Designing a minibinder for a ClbS/DfsB family protein

The target is a ClbS/DfsB family four-helix bundle protein from a Chloroflexota bacterium.

Target sequence: MTNRASTLDEMAEAKASLDERLNRIDEAHGSWEGAIGEWSVAQMLQHMHGWLTEMTTAVERMSAGQRPTPEGVDYSDPEDWNPGFVAERGDQSYEEARAAFDDGHEQFAAAVSAVDPGRFGEGKTINRMVEGVVTHHYVEHSEDLDSFLGGDH

Starting binder sequence: MRDTRSYYELWIKVFNWAVKKAIEAAGGRYDPDAWDYAFNPDNPEVKAFYARVEAEMERKRRRRR

Predicted starting complex, target first:
């Protein structure tokens, strides 16, 4: 099912699953450089927050009947974006990065909830956006967190 | 060890390409139906672009091994 209600439910489920991992991380582990590739968990959350914010703007523009992306924007290489998302958020503690990411998720979910229900469906633009910045993105980083925590339990 | 070039990286490349195609189809205005078609995985152009990006990512992984 890919209607608006089920899409929002899937987003909430992905967030709750990610939260199960994040809740097991204390400040020392959340600030551990190199925990997630070259990043700390805090930096992982900062880049995730950056994409949520970028796509919240896109969804809000769609809802206003405007082109979702700015003129001339190019998303083709995440390496052009991710360092900037991290750098502009600065030296946040894990607690600060977590709180900002949680707020970013709620902002994005609110934007999605405001989209006309008739715009949802398999393969629809809004569904593909949700898959990219929430569903797939959170699952991928939940797997990264499992690896960091020794997630073979 | 996790490679920073994952399914997320594939998705963002496809997303950017679909944005460009949707803008071209609609003449710069927002046309929700044109955007929906540009993102649709049953669109042959989308399928072809996914395949090109996947092949490029696989070649990059092989050079690292």

All structures and binding outcomes here are computed predictions, and none is measured in an assay.

1. With the starting binder as the reference, would mutating Y to F at position 8, N to S at position 16 and D to E at position 33 make it stronger or weaker? Result: Neither; predicted binding is comparable, and the reference stays. Binder F8 loses the hydrogen bond to target W51 but still rests against it, and S16 keeps hydrogen bonds to target D74 and the Y75 backbone. E33 gives up the salt bridge to target R119. Gains and losses may cancel.

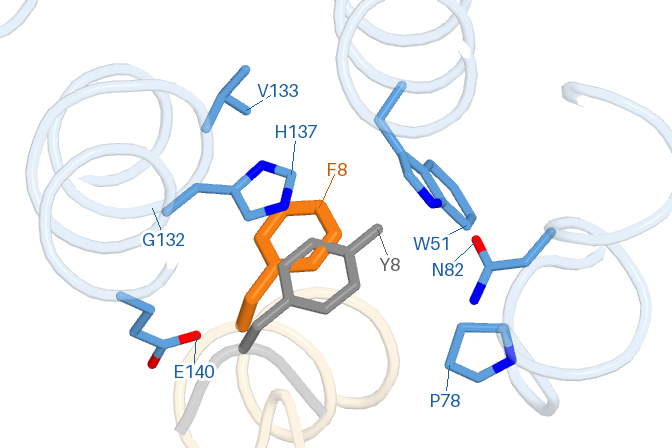
Y to F at position 8, with the old side chain gray, the new one orange and target residues, including W51, G132 and H137, blue. Each close-up shows one of several predicted models, with close polar atoms joined by dashes; only those that persist from model to model count as bonds in the text.

2. What are F to L at position 15 and F to Y at position 39 likely to do to binding? Result: Likely diminish it greatly, so both are dropped. In the reference, binder F15 lies against target M55, Y75 and M129, and F39 against target T125 and R128. Leucine may underfill the first, hydrophobic site, but this design has no reliable modelled placement, and neither mutation can be singled out.

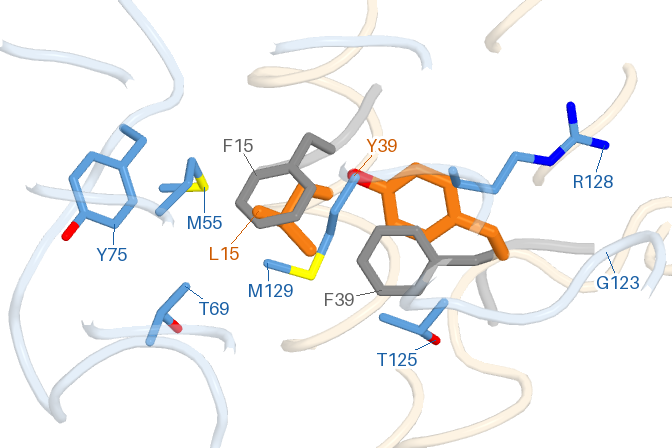
F to L at position 15 and F to Y at position 39, with target M55, Y75, T125, R128 and M129.

3. Suppose Y to R at position 7 were present. Would this be a poorer binder? Result: No, it is predicted to be about as good, and the reference stands. Binder R7 forms a salt bridge with target E143, while the backbone hydrogen bond from Y7 to target E140 disappears. The exchange appears roughly even.

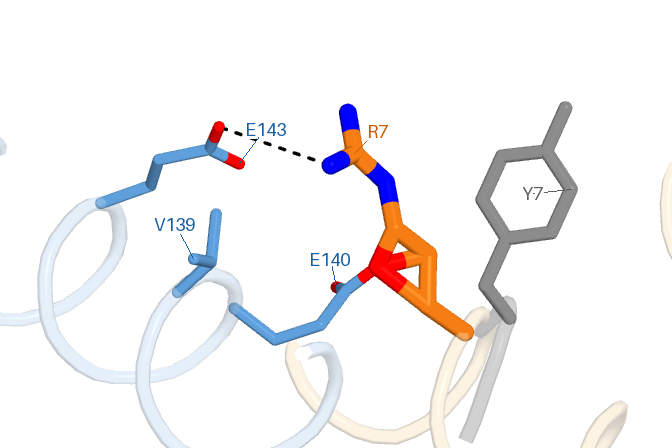
Y to R at position 7, with target V139, E140 and E143.

4. With V to L at position 19, G to Q at position 28 and D to K at position 36, would you call the binder stronger or weaker? Result: Far weaker in the prediction, and none is kept. In the reference, V19 touches target T69, G28 grazes target R67, and D36 forms salt bridges with target R119 and K124 and hydrogen bonds with T125. Lysine could repel that basic patch, although the other mutations and an uncertain modelled complex leave the cause open.

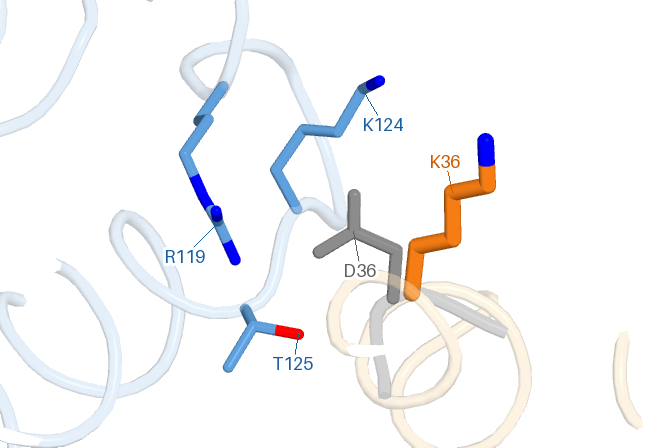
D to K at position 36, with target R119, K124 and T125.

5. What is F to N at position 39 likely to do to binding? Result: Likely nothing, so F39 stays. Its ring lies against target T125 and R128, whereas N39 offers a backbone hydrogen bond to R128. An aromatic side chain seems dispensable beside these polar residues.

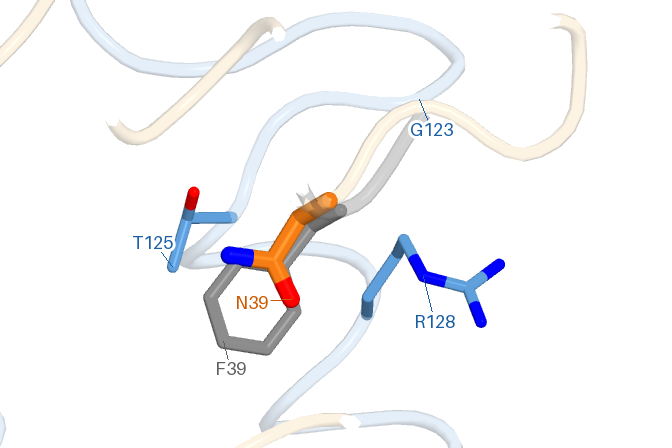
F to N at position 39, with target G123, T125 and R128.

6. Suppose Y to F at position 8 were present alone. Would the binder become poorer? Result: No, it is predicted to be better and becomes the reference. Removing the hydroxyl costs the hydrogen bond to target W51, but the ring still meets W51 and H137 and now reaches G132. The site seems to prefer a plain hydrophobic ring, which suggests that the accompanying mutations in design 1 offset this benefit.

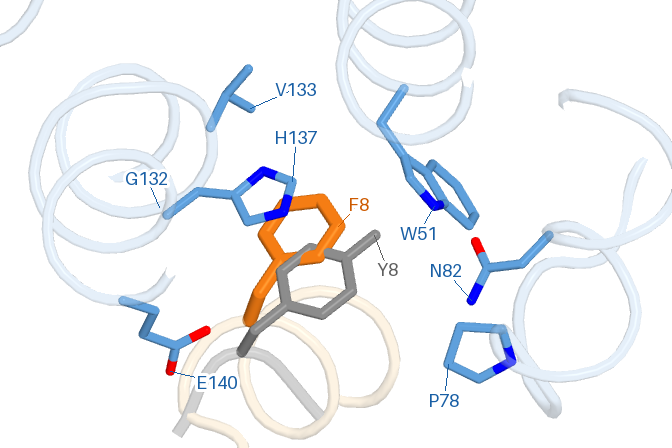
Y to F at position 8, with target W51, G132, H137 and E140.

7. If D to E at position 36 were made, would the binder be stronger or weaker? Result: Neither, by prediction, and D36 stays. The longer acid keeps the salt bridge to target R119 and the backbone hydrogen bonds to T125, and also pairs with K124. Negative charge may matter more here than length.

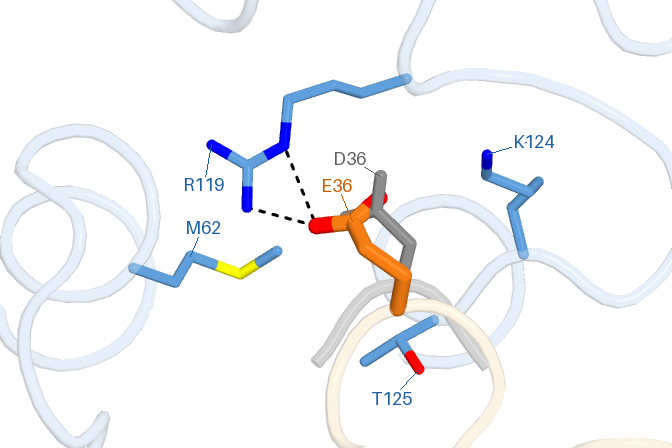
D to E at position 36, with target R119, K124 and T125.

8. What are W to F at position 11 and K to Q at position 13 likely to do to binding? Result: Likely very little, and neither is kept. Binder F11 loses tryptophan's contact with target M55 and its hydrogen bond to the R128 backbone, but still covers M129, G132 and V133. Binder Q13 stays against target P78 and adds a hydrogen bond to the S76 backbone. A smaller ring appears adequate at position 11.

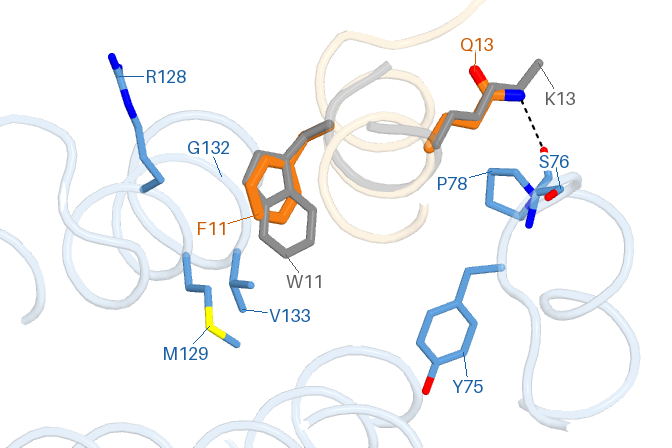
W to F at position 11 and K to Q at position 13, with target S76, P78, M129, G132 and V133.

9. Suppose N to F at position 16 were present. Would this be a poorer binder? Result: Yes, it is predicted to be poorer and is set aside. Binder N16 hydrogen bonds to target D74 and the Y75 backbone. Phenylalanine cannot, and instead leans on M55, T69 and Y75, while binder I12 and F15 lose contact with that tyrosine. This spot probably suits a small polar group, consistent with the serine in design 1.

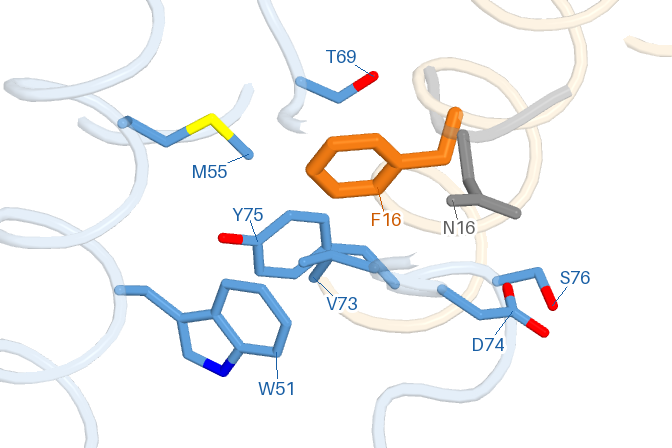
N to F at position 16, with target M55, T69, D74 and Y75.

10. If W to G at position 35 were made, would you expect a stronger or weaker binder? Result: Neither; computed binding is comparable, and the reference is unchanged. Glycine loses the ring's contacts with target R67 and P68 but keeps the backbone hydrogen bond to T125. Binder Y30 picks up both lost partners, which may explain why so large a side chain is dispensable.

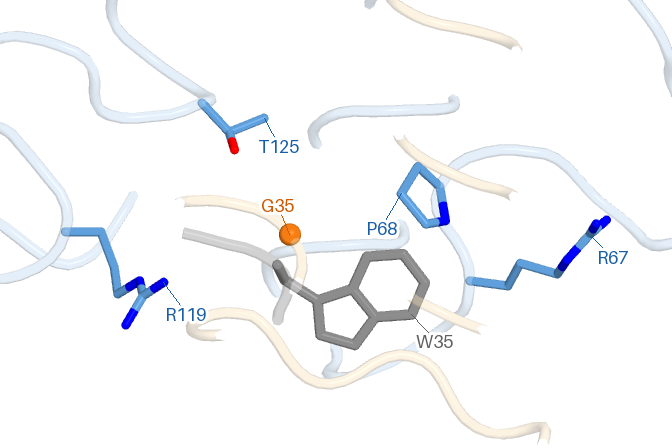
W to G at position 35, with target R67, P68 and T125.

11. What are I to M at position 12, R to M at position 29 and Y to F at position 37 likely to do to binding? Result: Likely nothing, and none carries forward. Binder M12 keeps isoleucine's contacts with target W51, Y75 and P78 and adds M55, so this patch seems to accept either hydrophobic shape. Position 29 makes no lasting contact either way, and binder F37 retains target K124 but loses G123.

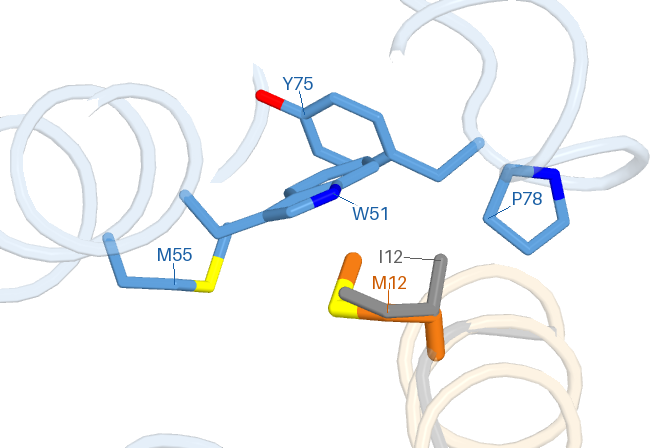
I to M at position 12, with target W51, M55, Y75 and P78.

12. Suppose D to E at position 36, A to H at position 38 and F to V at position 39 were present. Would the binder become poorer? Result: Yes, far poorer by prediction, so the reference holds. All three original residues contact target T125, but the new complex is too uncertain to interpret. Since E36 alone is tolerated, suspicion falls on the bulkier H38, the helix-disfavoring V39 or the combination.

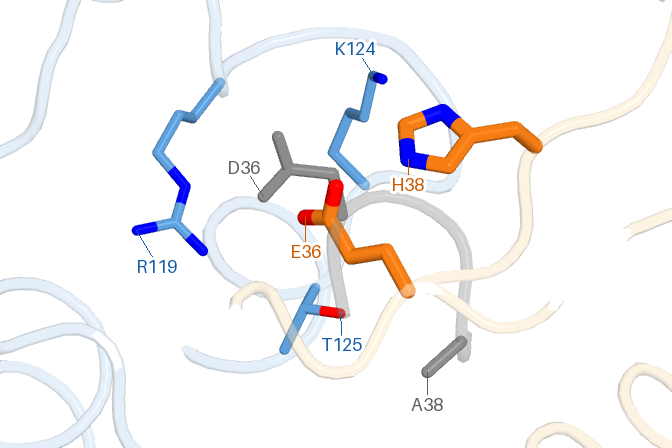
D to E at position 36 and A to H at position 38, with target R119, K124 and T125.

13. Would W to I at position 11 give a stronger or weaker binder? Result: Weaker, as modelled, and it is dropped. Binder I11 touches target R128 and G132 but loses M55, M129, V133 and the hydrogen bond to the R128 backbone. Phenylalanine in design 8 also lacks that bond, so reduced coverage of the hydrophobic surface is the likelier cause.

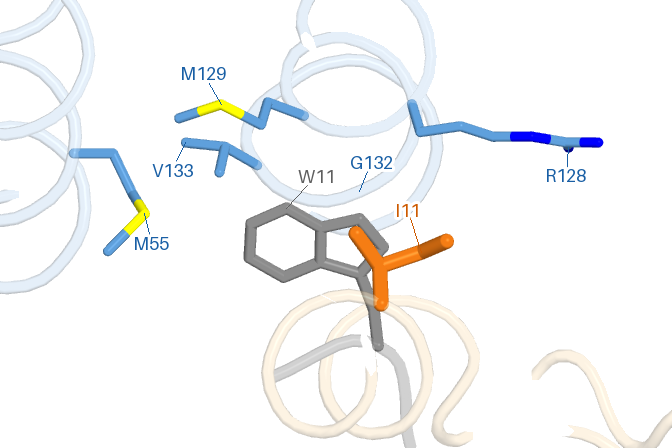
W to I at position 11, with target M55, R128, M129, G132 and V133.

14. What is K to R at position 13 likely to do to binding? Result: Likely nothing, and K13 remains. Both long, positive side chains rest on target P78, and arginine finds no additional partner, which fits the unchanged prediction.

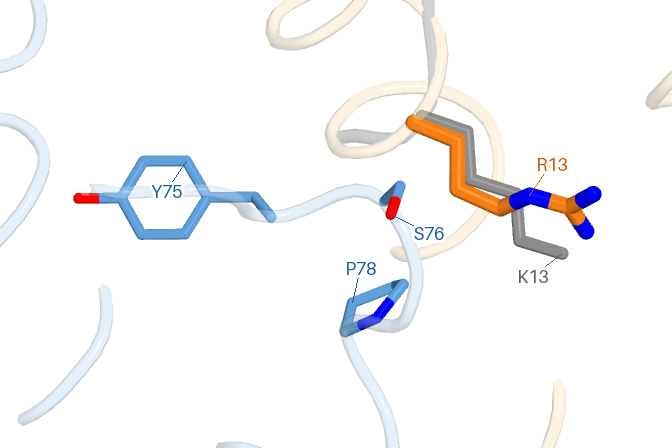
K to R at position 13, with target Y75, S76 and P78.

15. Suppose Y to V at position 7, W to F at position 11 and Y to K at position 37 were present. Would this be a poorer binder? Result: No, it is expected to be about as good, and the reference stays. Binder V7 preserves the contact with target H136 and the backbone hydrogen bond to E140, and F11 still covers target M55, M129, G132 and V133. Binder K37 lets go of target G123 and K124, suggesting that those contacts contribute little.

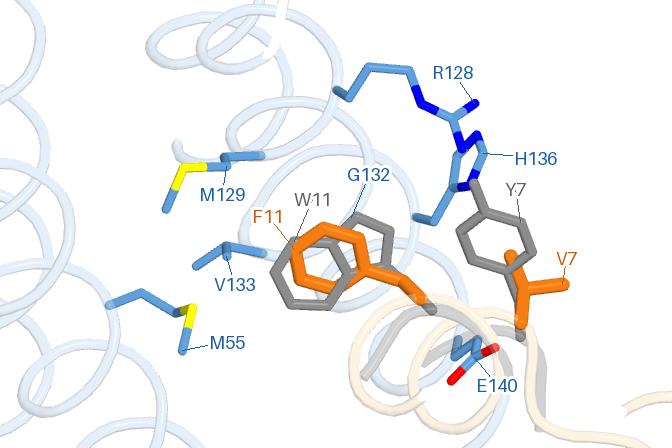
W to F at position 11 and Y to V at position 7, with target M55, M129, V133, H136 and E140.

16. With F to K at position 8, Y to I at position 30 and P to Q at position 41, would you call the binder stronger or weaker? Result: Weaker in the prediction, and all are discarded. Binder K8 touches target H47 and H137 but leaves W51 and G132. Position 30 shifts from target G65 to Q66 and R67, and Q41 only brushes target R128, where proline rests against it. A charge in the ring's hydrophobic site is a plausible cause, though it is not tested alone.

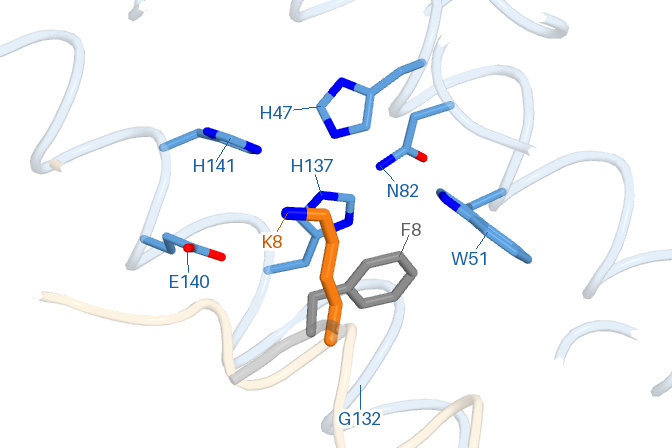
F to K at position 8, with target H47, W51, G132 and H137.

17. What are Y to K at position 7 and W to L at position 35 likely to do to binding? Result: Likely enhance it greatly, and this design becomes the reference. Binder K7 stays against target H136. L35 settles on target T125 in place of tryptophan's partners R67 and P68, which binder Y30 takes up. Leucine may fit better, but Y30 makes the same gains in designs that do not improve. The contacts do not explain so large a change, and neither mutation earns sole credit.

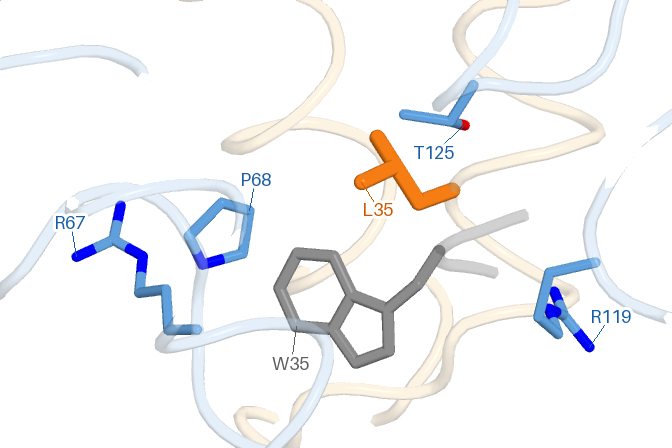
W to L at position 35, with target R67, P68 and T125.

18. Suppose W to F at position 11, Y to A at position 50 and R to A at position 63 were present. Would the binder become poorer? Result: No, it is predicted to be better, and all three enter the reference. Binder F11 keeps target M55, M129, G132 and V133, and binder I12 gains target M55. Positions 11 and 50 both lose hydrogen bonds to target R128, while position 63 has no steady partner before or after. The source of the gain is unclear, since earlier designs containing F11 show none.

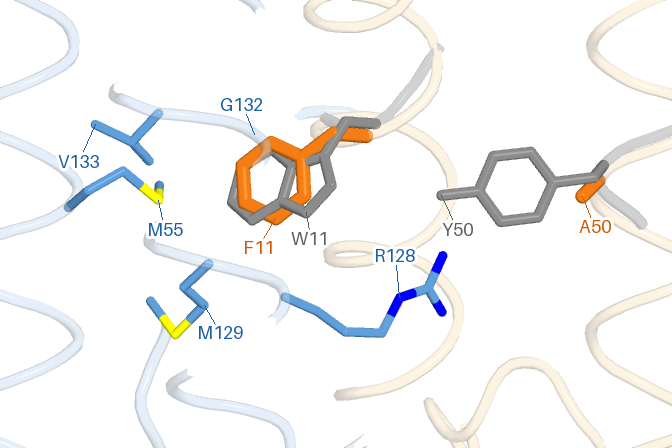
W to F at position 11 and Y to A at position 50, with target M55, R128, M129 and V133.

19. If K to V at position 7 and L to Y at position 35 were made, would the binder be stronger or weaker? Result: Far weaker, as computed, so neither is kept. Binder V7 retains lysine's contacts with target H136 and E140. Y35 lies against target P68 instead of T125, though its backbone hydrogen bonds to T125. Binder Y30 loses target R67, and binder R64 loses its salt bridge to target E79. A ring at position 35 may crowd Y30, but as in design 17 the two mutations cannot be separated.

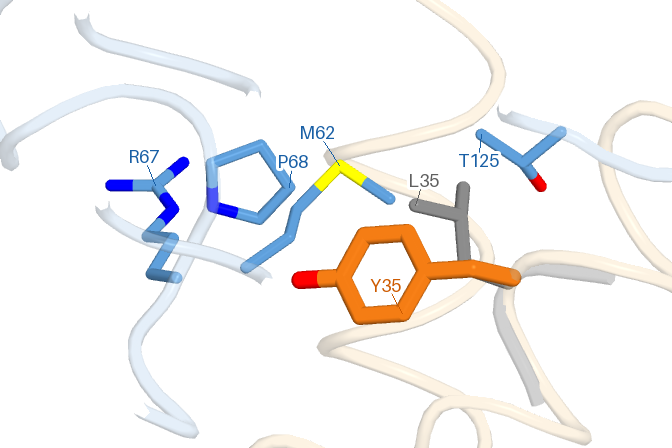
L to Y at position 35, with target M62, R67, P68 and T125.

The best overall is design 18, which is predicted to bind far better than the start and has a confidently modelled interface. It carries Y to K at position 7, Y to F at position 8, W to F at position 11, W to L at position 35, Y to A at position 50 and R to A at position 63.

Final binder sequence: MRDTRSKFELFIKVFNWAVKKAIEAAGGRYDPDALDYAFNPDNPEVKAFAARVEAEMERKRRARR

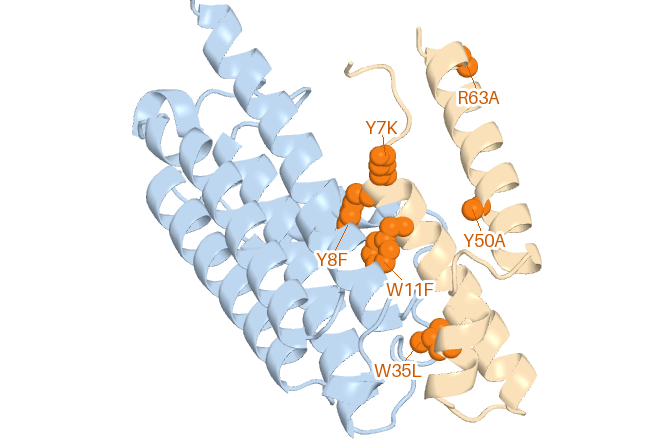
The whole final complex, with the target pale blue, the binder pale orange and side chains that differ from the start as orange spheres.

What does this target want from a binder? The predictions favor a hydrophobic face on the binder's first helix, where F8, F11, I12 and F15 cover target W51, M55, Y75, M129 and V133. Position 8 does better with phenylalanine than tyrosine, position 11 prefers an aromatic ring to isoleucine, and position 12 appears to accept methionine. Beside this face, a small polar residue at position 16 supplies hydrogen bonds to target D74 and the Y75 backbone.

Further along, binder Y30 lies across the target's G65 to P68 loop, and the predictions favor an acid at position 36 facing target R119 and K124. They strongly favor binder K7 and L35 as a pair, while positions 13 and 37 look permissive.

The predictions argue against isoleucine at position 11 and phenylalanine at position 16. On the less certain evidence of combined mutations, they also discourage lysine at position 8 or 36 and the binder pairs L15 with Y39, H38 with V39, and V7 with Y35.